# Mutations at the interface of a minibinder with PqqD

A tyrosine on a strand of coenzyme PQQ synthesis protein D (PqqD), from Bacillales, marks the target site, where it meets both helices of a 66-residue minibinder. All structures and binding effects described here are computed, and none has been measured.

Target sequence: MSTVAEQFVQSKGSLASNMDGEKVMMRVETGKYYNLGAIGGRIWDLLEQPQTVNQLVEALTQEYEIGMDECTAQVESFLKQLQSEQLVEAV

Starting binder: SEEEKEAVREAFNLRKLRTYYDYTKAHGLSKKPFGMGAYEPKKDEEFDRRMKEIDKEEEKVLEALN

Structure prediction before any mutation:
Amino acid sequence: MSTVAEQFVQSKGSLASNMDGEKVMMRVETGKYYNLGAIGGRIWDLLEQPQTVNQLVEALTQEYEIGMDECTAQVESFLKQLQSEQLVEAV
Amino acid sequence: SEEEKEAVREAFNLRKLRTYYDYTKAHGLSKKPFGMGAYEPKKDEEFDRRMKEIDKEEEKVLEALN
């Protein structure tokens, strides 16, 4: 039995830059472009190290005015989007 | 050298990222607090033209390093 939640981390192969407080990215192998925005950019930065959904939610609720339940749902949805684009991976 | 060429490739990739960012701001594609902005390159000839121009300039610079 494990109570350790699934961790996510940035996949290699993306180029990212902050522009006016928003994260923009390119996945080099596909040439696809993404604008993650400000909050998505913060999530991306936290994922430089493996993080669980709960760890991300804790950081974001300290930094932004968002309720715990809404933040969890948004983080889960965002991570699935990133995973579907192969920008992050589960560890 | 290969190091110089990689630095050139990265510089041009960043220029393309800036072009993409400007595109998303011009079309309001980064409004969501969470989630990725929409990208629809096949419907924007000006965006495609600018990306191709950047690619052509990159090719010239890389060729000059040979």

That tyrosine is target Tyr33. Residues belong to the binder unless assigned to the target, and each design is compared with the template, the best binder up to that point.

## Threonine 24 to isoleucine and isoleucine 54 to phenylalanine

Mutating threonine 24 to isoleucine and isoleucine 54 to phenylalanine leaves predicted binding about level. In the first helix, Ile24 rests against target Asn35, which threonine only grazes, but Tyr20 loses that same contact. Position 54, in the second helix, has no stable partner either way. The starting binder remains the template.

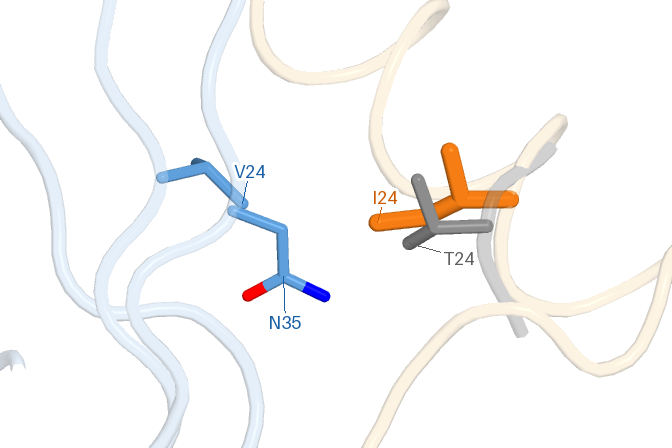
Threonine 24 to isoleucine, with the old side chain gray, the new one orange, and target Val24 and Asn35 blue. Here and below, any dashes link polar atoms that lie close in one sampled model; the text counts only contacts that most of the models share.

## Lysine 16 to tyrosine and glycine 35 to glutamine

The calculation is largely indifferent to lysine 16 to tyrosine with glycine 35 to glutamine. Either residue at helix position 16 lies against target Tyr33, and loop position 35 still only skims the target. Neither mutation is kept.

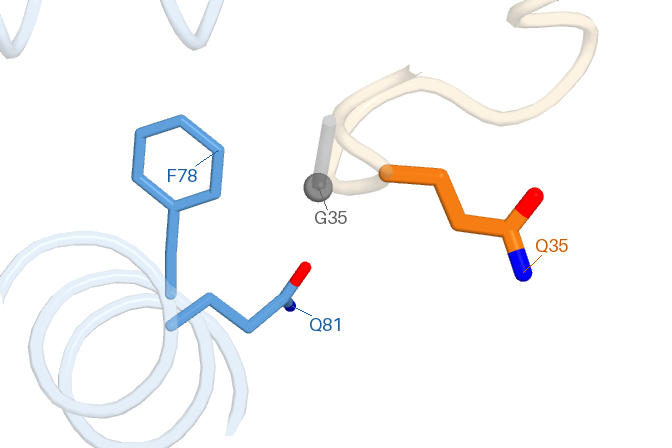
Glycine 35 to glutamine, with target Phe78 and Gln81.

## Tyrosine 20 to phenylalanine and glycine 37 to leucine

With tyrosine 20 to phenylalanine and glycine 37 to leucine, the modelled interface improves. Phe20, in the first helix, retains target Tyr33, Tyr34 and Asn35 and adds the nonpolar target Val24. Leu37 preserves a backbone hydrogen bond to target Asn35, while Tyr39 gains one to target Tyr33. Replacing flexible glycine may steady this strand pairing, though either mutation could be responsible. Both enter the template.

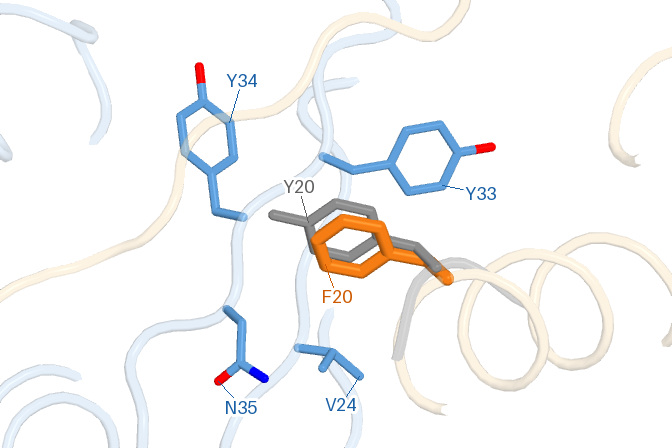
Tyrosine 20 to phenylalanine, with target Val24, Tyr33, Tyr34 and Asn35.

## Phenylalanine 34 to glutamine and phenylalanine 47 to tryptophan

The design combining phenylalanine 34 to glutamine and phenylalanine 47 to tryptophan is predicted to bind worse and is dropped. Loop residue 34 leaves a hydrophobic patch that includes target Ile39, Ile43, Leu60 and Ile66. In the second helix, the bulkier Trp47 still meets target Tyr33, but Pro41 no longer does.

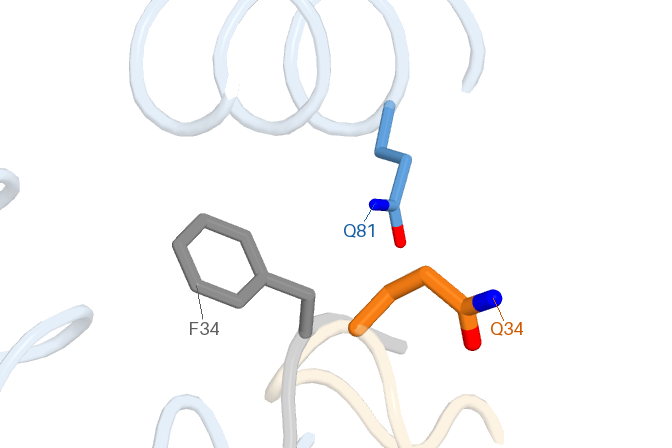
Phenylalanine 34 to glutamine near target Gln81, with the old binder overlaid on the new pose.

## Serine 30 to alanine and phenylalanine 34 to alanine

Serine 30 to alanine with phenylalanine 34 to alanine makes little difference to predicted binding, so the template stands. Loop position 30 has no lasting contact before or after. Ala34 gives up the hydrophobic patch, suggesting that this packing is dispensable or offset by gains such as Met36 against target Phe78.

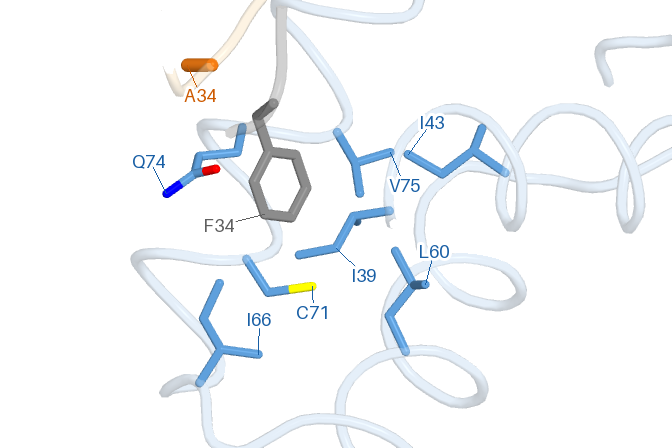
Phenylalanine 34 to alanine, with target Ile39, Ile43, Leu60, Ile66 and Gln74.

## Arginine 18 to glutamate and phenylalanine 20 to tyrosine

The calculation disfavors arginine 18 to glutamate with phenylalanine 20 to tyrosine, and neither is retained. Tyr20 loses target Val24, and the salt bridge from Lys25 to target Glu22 disappears. Glu18 still touches target Met19, but its negative charge may suit the nearby target Asp20 and Glu22 poorly.

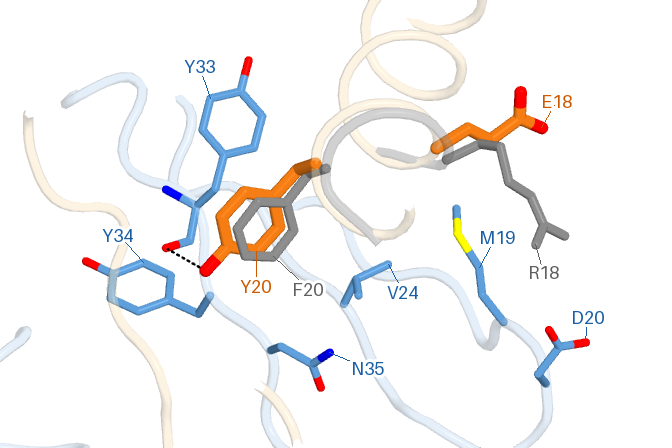
Arginine 18 to glutamate and phenylalanine 20 to tyrosine, with target Met19, Asp20, Val24 and Tyr33.

## Lysine 31 to alanine and phenylalanine 34 to glutamine

Together, lysine 31 to alanine and phenylalanine 34 to glutamine are predicted to boost binding. Unlike lysine, Ala31 settles against target Asn35. Gln34 leaves the hydrophobic patch but keeps target Gln74 and forms a backbone hydrogen bond with target Gln81, while Met36 gains target Phe78. Because the same glutamine fares worse alongside Trp47, the accompanying mutation appears to matter. This design becomes the template.

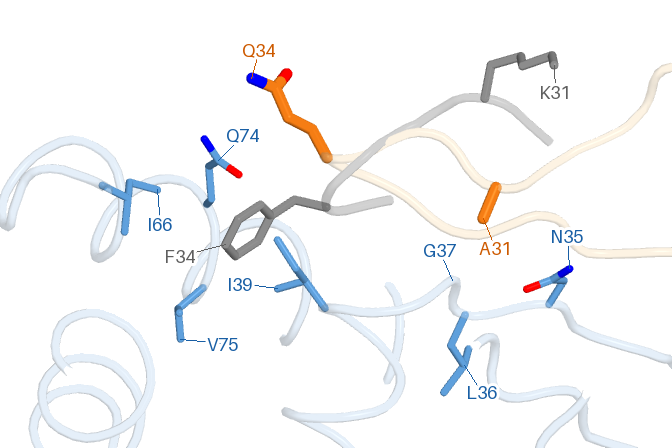
Lysine 31 to alanine and phenylalanine 34 to glutamine, with target Asn35, Ile39, Ile66 and Gln74.

## Leucine 17 to isoleucine and phenylalanine 20 to tryptophan

Predicted binding holds steady after leucine 17 to isoleucine and phenylalanine 20 to tryptophan. Ile17 covers much the same nonpolar surface, and Trp20 keeps the partners of phenylalanine, so a larger ring seems tolerated. The first helix gains some packing, while Tyr39 loses its backbone bond. The template is unchanged.

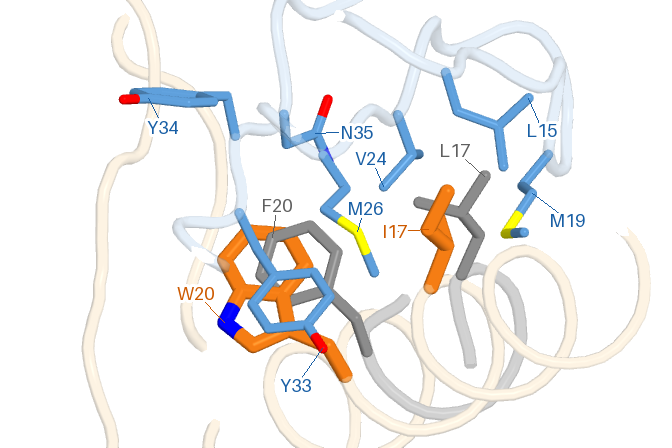
Leucine 17 to isoleucine and phenylalanine 20 to tryptophan, with target Leu15, Val24, Met26 and Tyr33.

## Phenylalanine 20 to valine and methionine 36 to serine

The modelled interface deteriorates sharply with phenylalanine 20 to valine and methionine 36 to serine. Val20 reaches only target Tyr33. Met36 lies among target Tyr34, Leu36, Phe78, Gln81 and Leu82, a mostly hydrophobic surface that short, polar serine scarcely reaches. Both losses probably contribute, and the design is set aside.

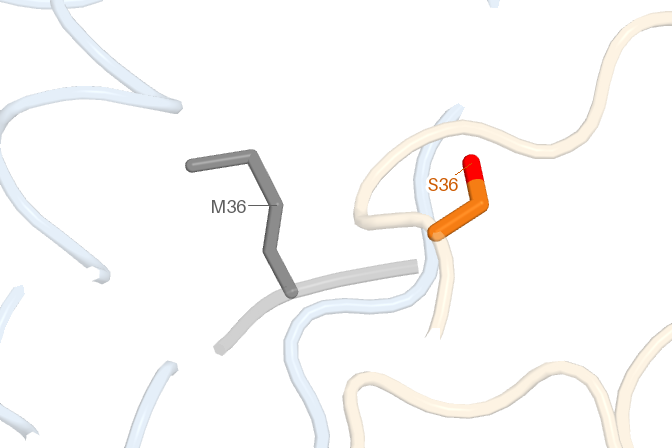
Methionine 36 to serine, with the old binder overlaid on the new pose.

## Tyrosine 39 to alanine and glutamate 40 to asparagine

Tyrosine 39 to alanine with glutamate 40 to asparagine is predicted to diminish binding greatly. Ala39 keeps the strand's backbone bond to target Tyr33 but has no ring to lay against it. In the following loop, neutral Asn40 loses the salt bridge and most contact with target Lys32. Neither is carried forward.

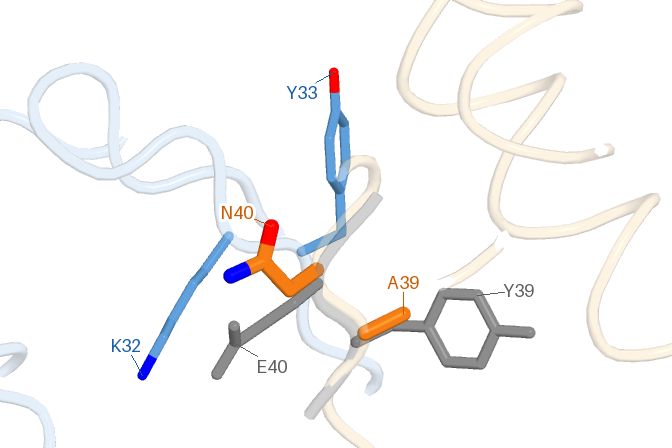
Tyrosine 39 to alanine and glutamate 40 to asparagine, with target Lys32 and Tyr33.

## Leucine 14 to valine and leucine 37 to phenylalanine

After leucine 14 to valine and leucine 37 to phenylalanine, the design is predicted to bind more weakly, and the template stays. Helix position 14 remains peripheral. Phe37 loses both the backbone bond and close packing with target Asn35, suggesting that its ring disturbs the strand pairing.

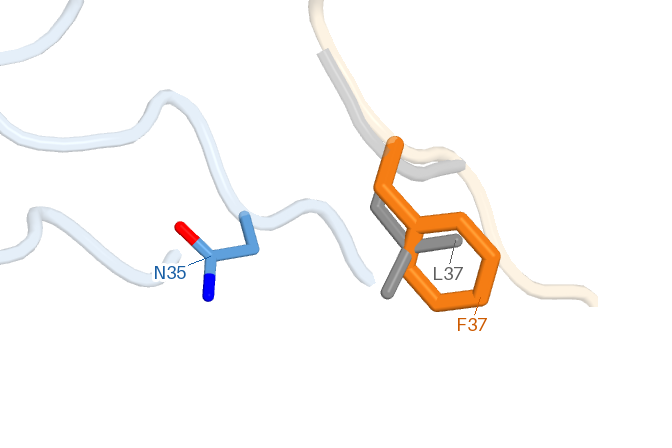
Leucine 37 to phenylalanine, with target Asn35.

## Leucine 37 to alanine and alanine 38 to serine

Leucine 37 to alanine with alanine 38 to serine is strongly disfavored by the calculation and is not kept. Ala37 holds the backbone bond to target Asn35 without the packing, and Tyr39 no longer rests on target Tyr33. Ser38 still meets target Tyr34, where a polar hydroxyl may be less suitable than alanine's methyl group.

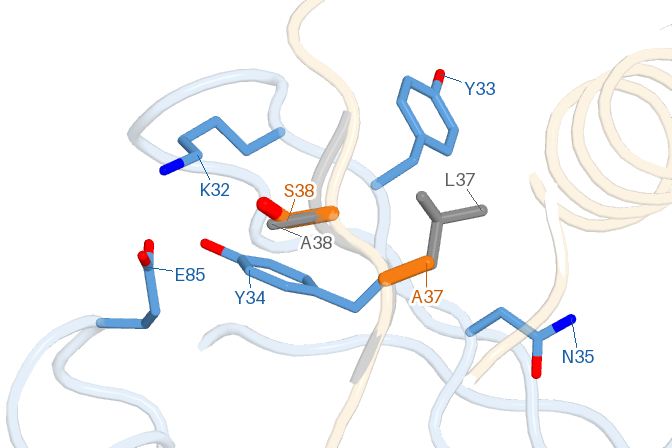
Leucine 37 to alanine and alanine 38 to serine, with target Tyr33, Tyr34 and Asn35.

## Leucine 14 to phenylalanine and phenylalanine 20 to alanine

Weaker binding is predicted for leucine 14 to phenylalanine with phenylalanine 20 to alanine. Phe14 gains firmer contact with target Ser17, but Ala20 retains only target Tyr33, which Leu17 and Pro41 both lose. The added ring apparently cannot replace the missing one, and the template stands.

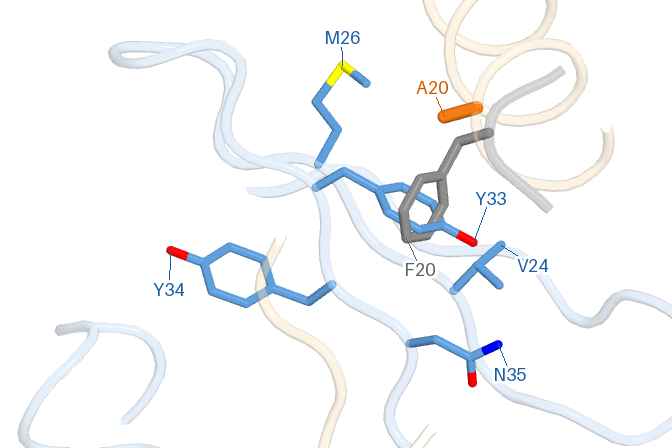
Phenylalanine 20 to alanine, with target Val24, Tyr33, Tyr34 and Asn35.

## Glutamate 40 to isoleucine and phenylalanine 47 to leucine

The design with glutamate 40 to isoleucine and phenylalanine 47 to leucine is predicted to bind far worse and is dropped. Ile40 trades the salt bridge to target Lys32 for contact with target Tyr34 and Glu85, and Leu47 loses target Tyr33. The whole binder shifts, making the cause hard to assign.

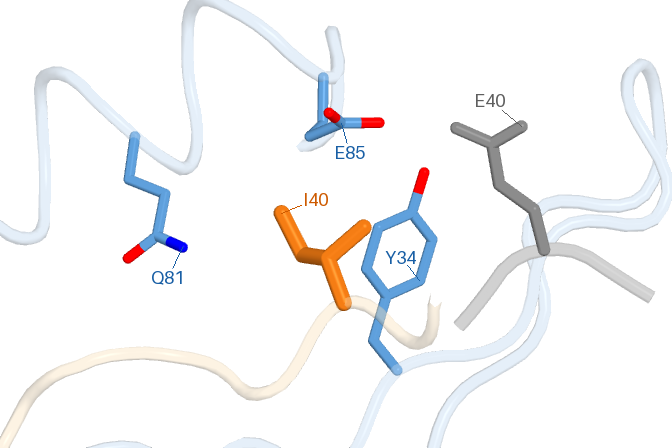
Glutamate 40 to isoleucine near target Tyr34, Gln81 and Glu85, with the old binder overlaid on the new pose.

## Lysine 16 to arginine and phenylalanine 20 to valine

With lysine 16 to arginine and phenylalanine 20 to valine, the modelled interface deteriorates markedly. Arg16 engages target Tyr33 more fully, but Leu17 loses it, and Val20 falls short of target Tyr34 and Asn35. This again suggests that position 20 needs a ring. Neither mutation is retained.

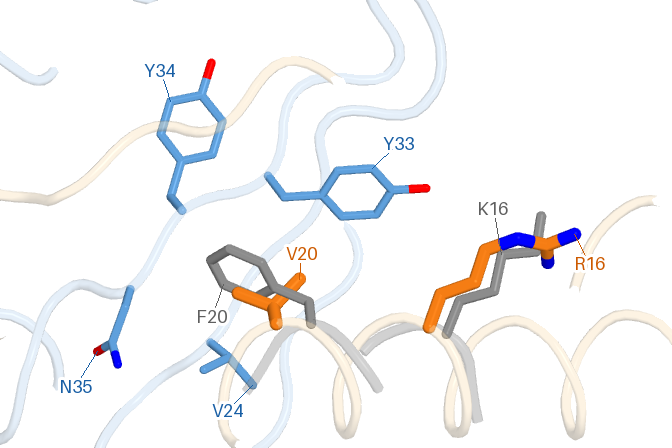
Lysine 16 to arginine and phenylalanine 20 to valine, with target Val24, Tyr33, Tyr34 and Asn35.

## Glutamate 10 to tyrosine and phenylalanine 47 to methionine

Glutamate 10 to tyrosine and phenylalanine 47 to methionine give a design predicted to bind more tightly, and both are kept. Where glutamate has no stable partner, Tyr10 meets target Leu15. Leu17 joins it there and Asn13 gains target Met26. This added packing along the first helix may outweigh the loss of target Tyr33 by residue 47 and of the Glu40 salt bridge.

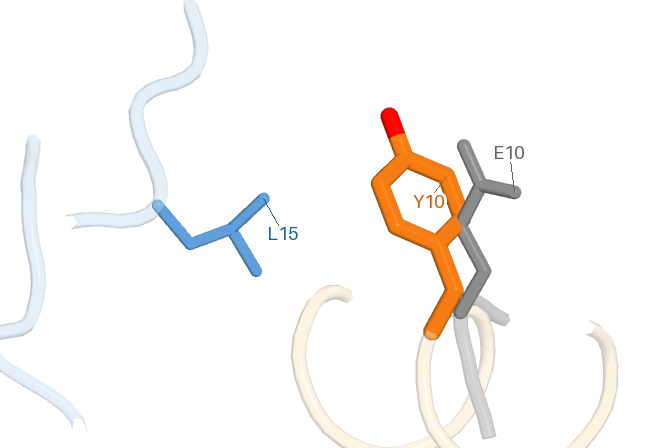
Glutamate 10 to tyrosine, with target Leu15.

## The resulting binder and what PqqD favors

This last design is the best overall. It carries Tyr10, Phe20, Ala31, Gln34, Leu37 and Met47, has a confidently modelled interface, and is predicted to bind far better than the start.

Final binder: SEEEKEAVRYAFNLRKLRTFYDYTKAHGLSAKPQGMLAYEPKKDEEMDRRMKEIDKEEEKVLEALN

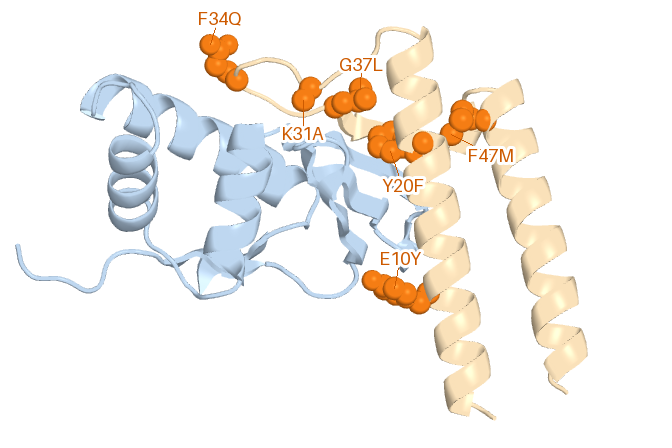
The final complex, with the target pale blue, the binder pale orange and side chains that differ from the start as orange spheres.

Because the mutations come in pairs, preferences at single positions are inferences. Along the first helix, the predictions favor Tyr10 and an aliphatic residue 17 over the nonpolar surface of target Leu15, Val24 and Met26, with phenylalanine or tryptophan at 20 spanning target Val24 and Tyr33 through Asn35. Tyr21 and Lys25 supply polar partners for target Asp20 and Glu22.

They also favor a long, nonpolar Met36 reaching target Phe78 and Leu82, followed by a strand of Leu37, Ala38 and Tyr39 paired with target Tyr33 through Asn35. Glutamate suits position 40 beside target Lys32, although its salt bridge appears dispensable, as do rings at 34 and 47. The predictions argue against small residues at 20, 36, 37 or 39, a ring at 37, serine at 38 and a negative charge at 18.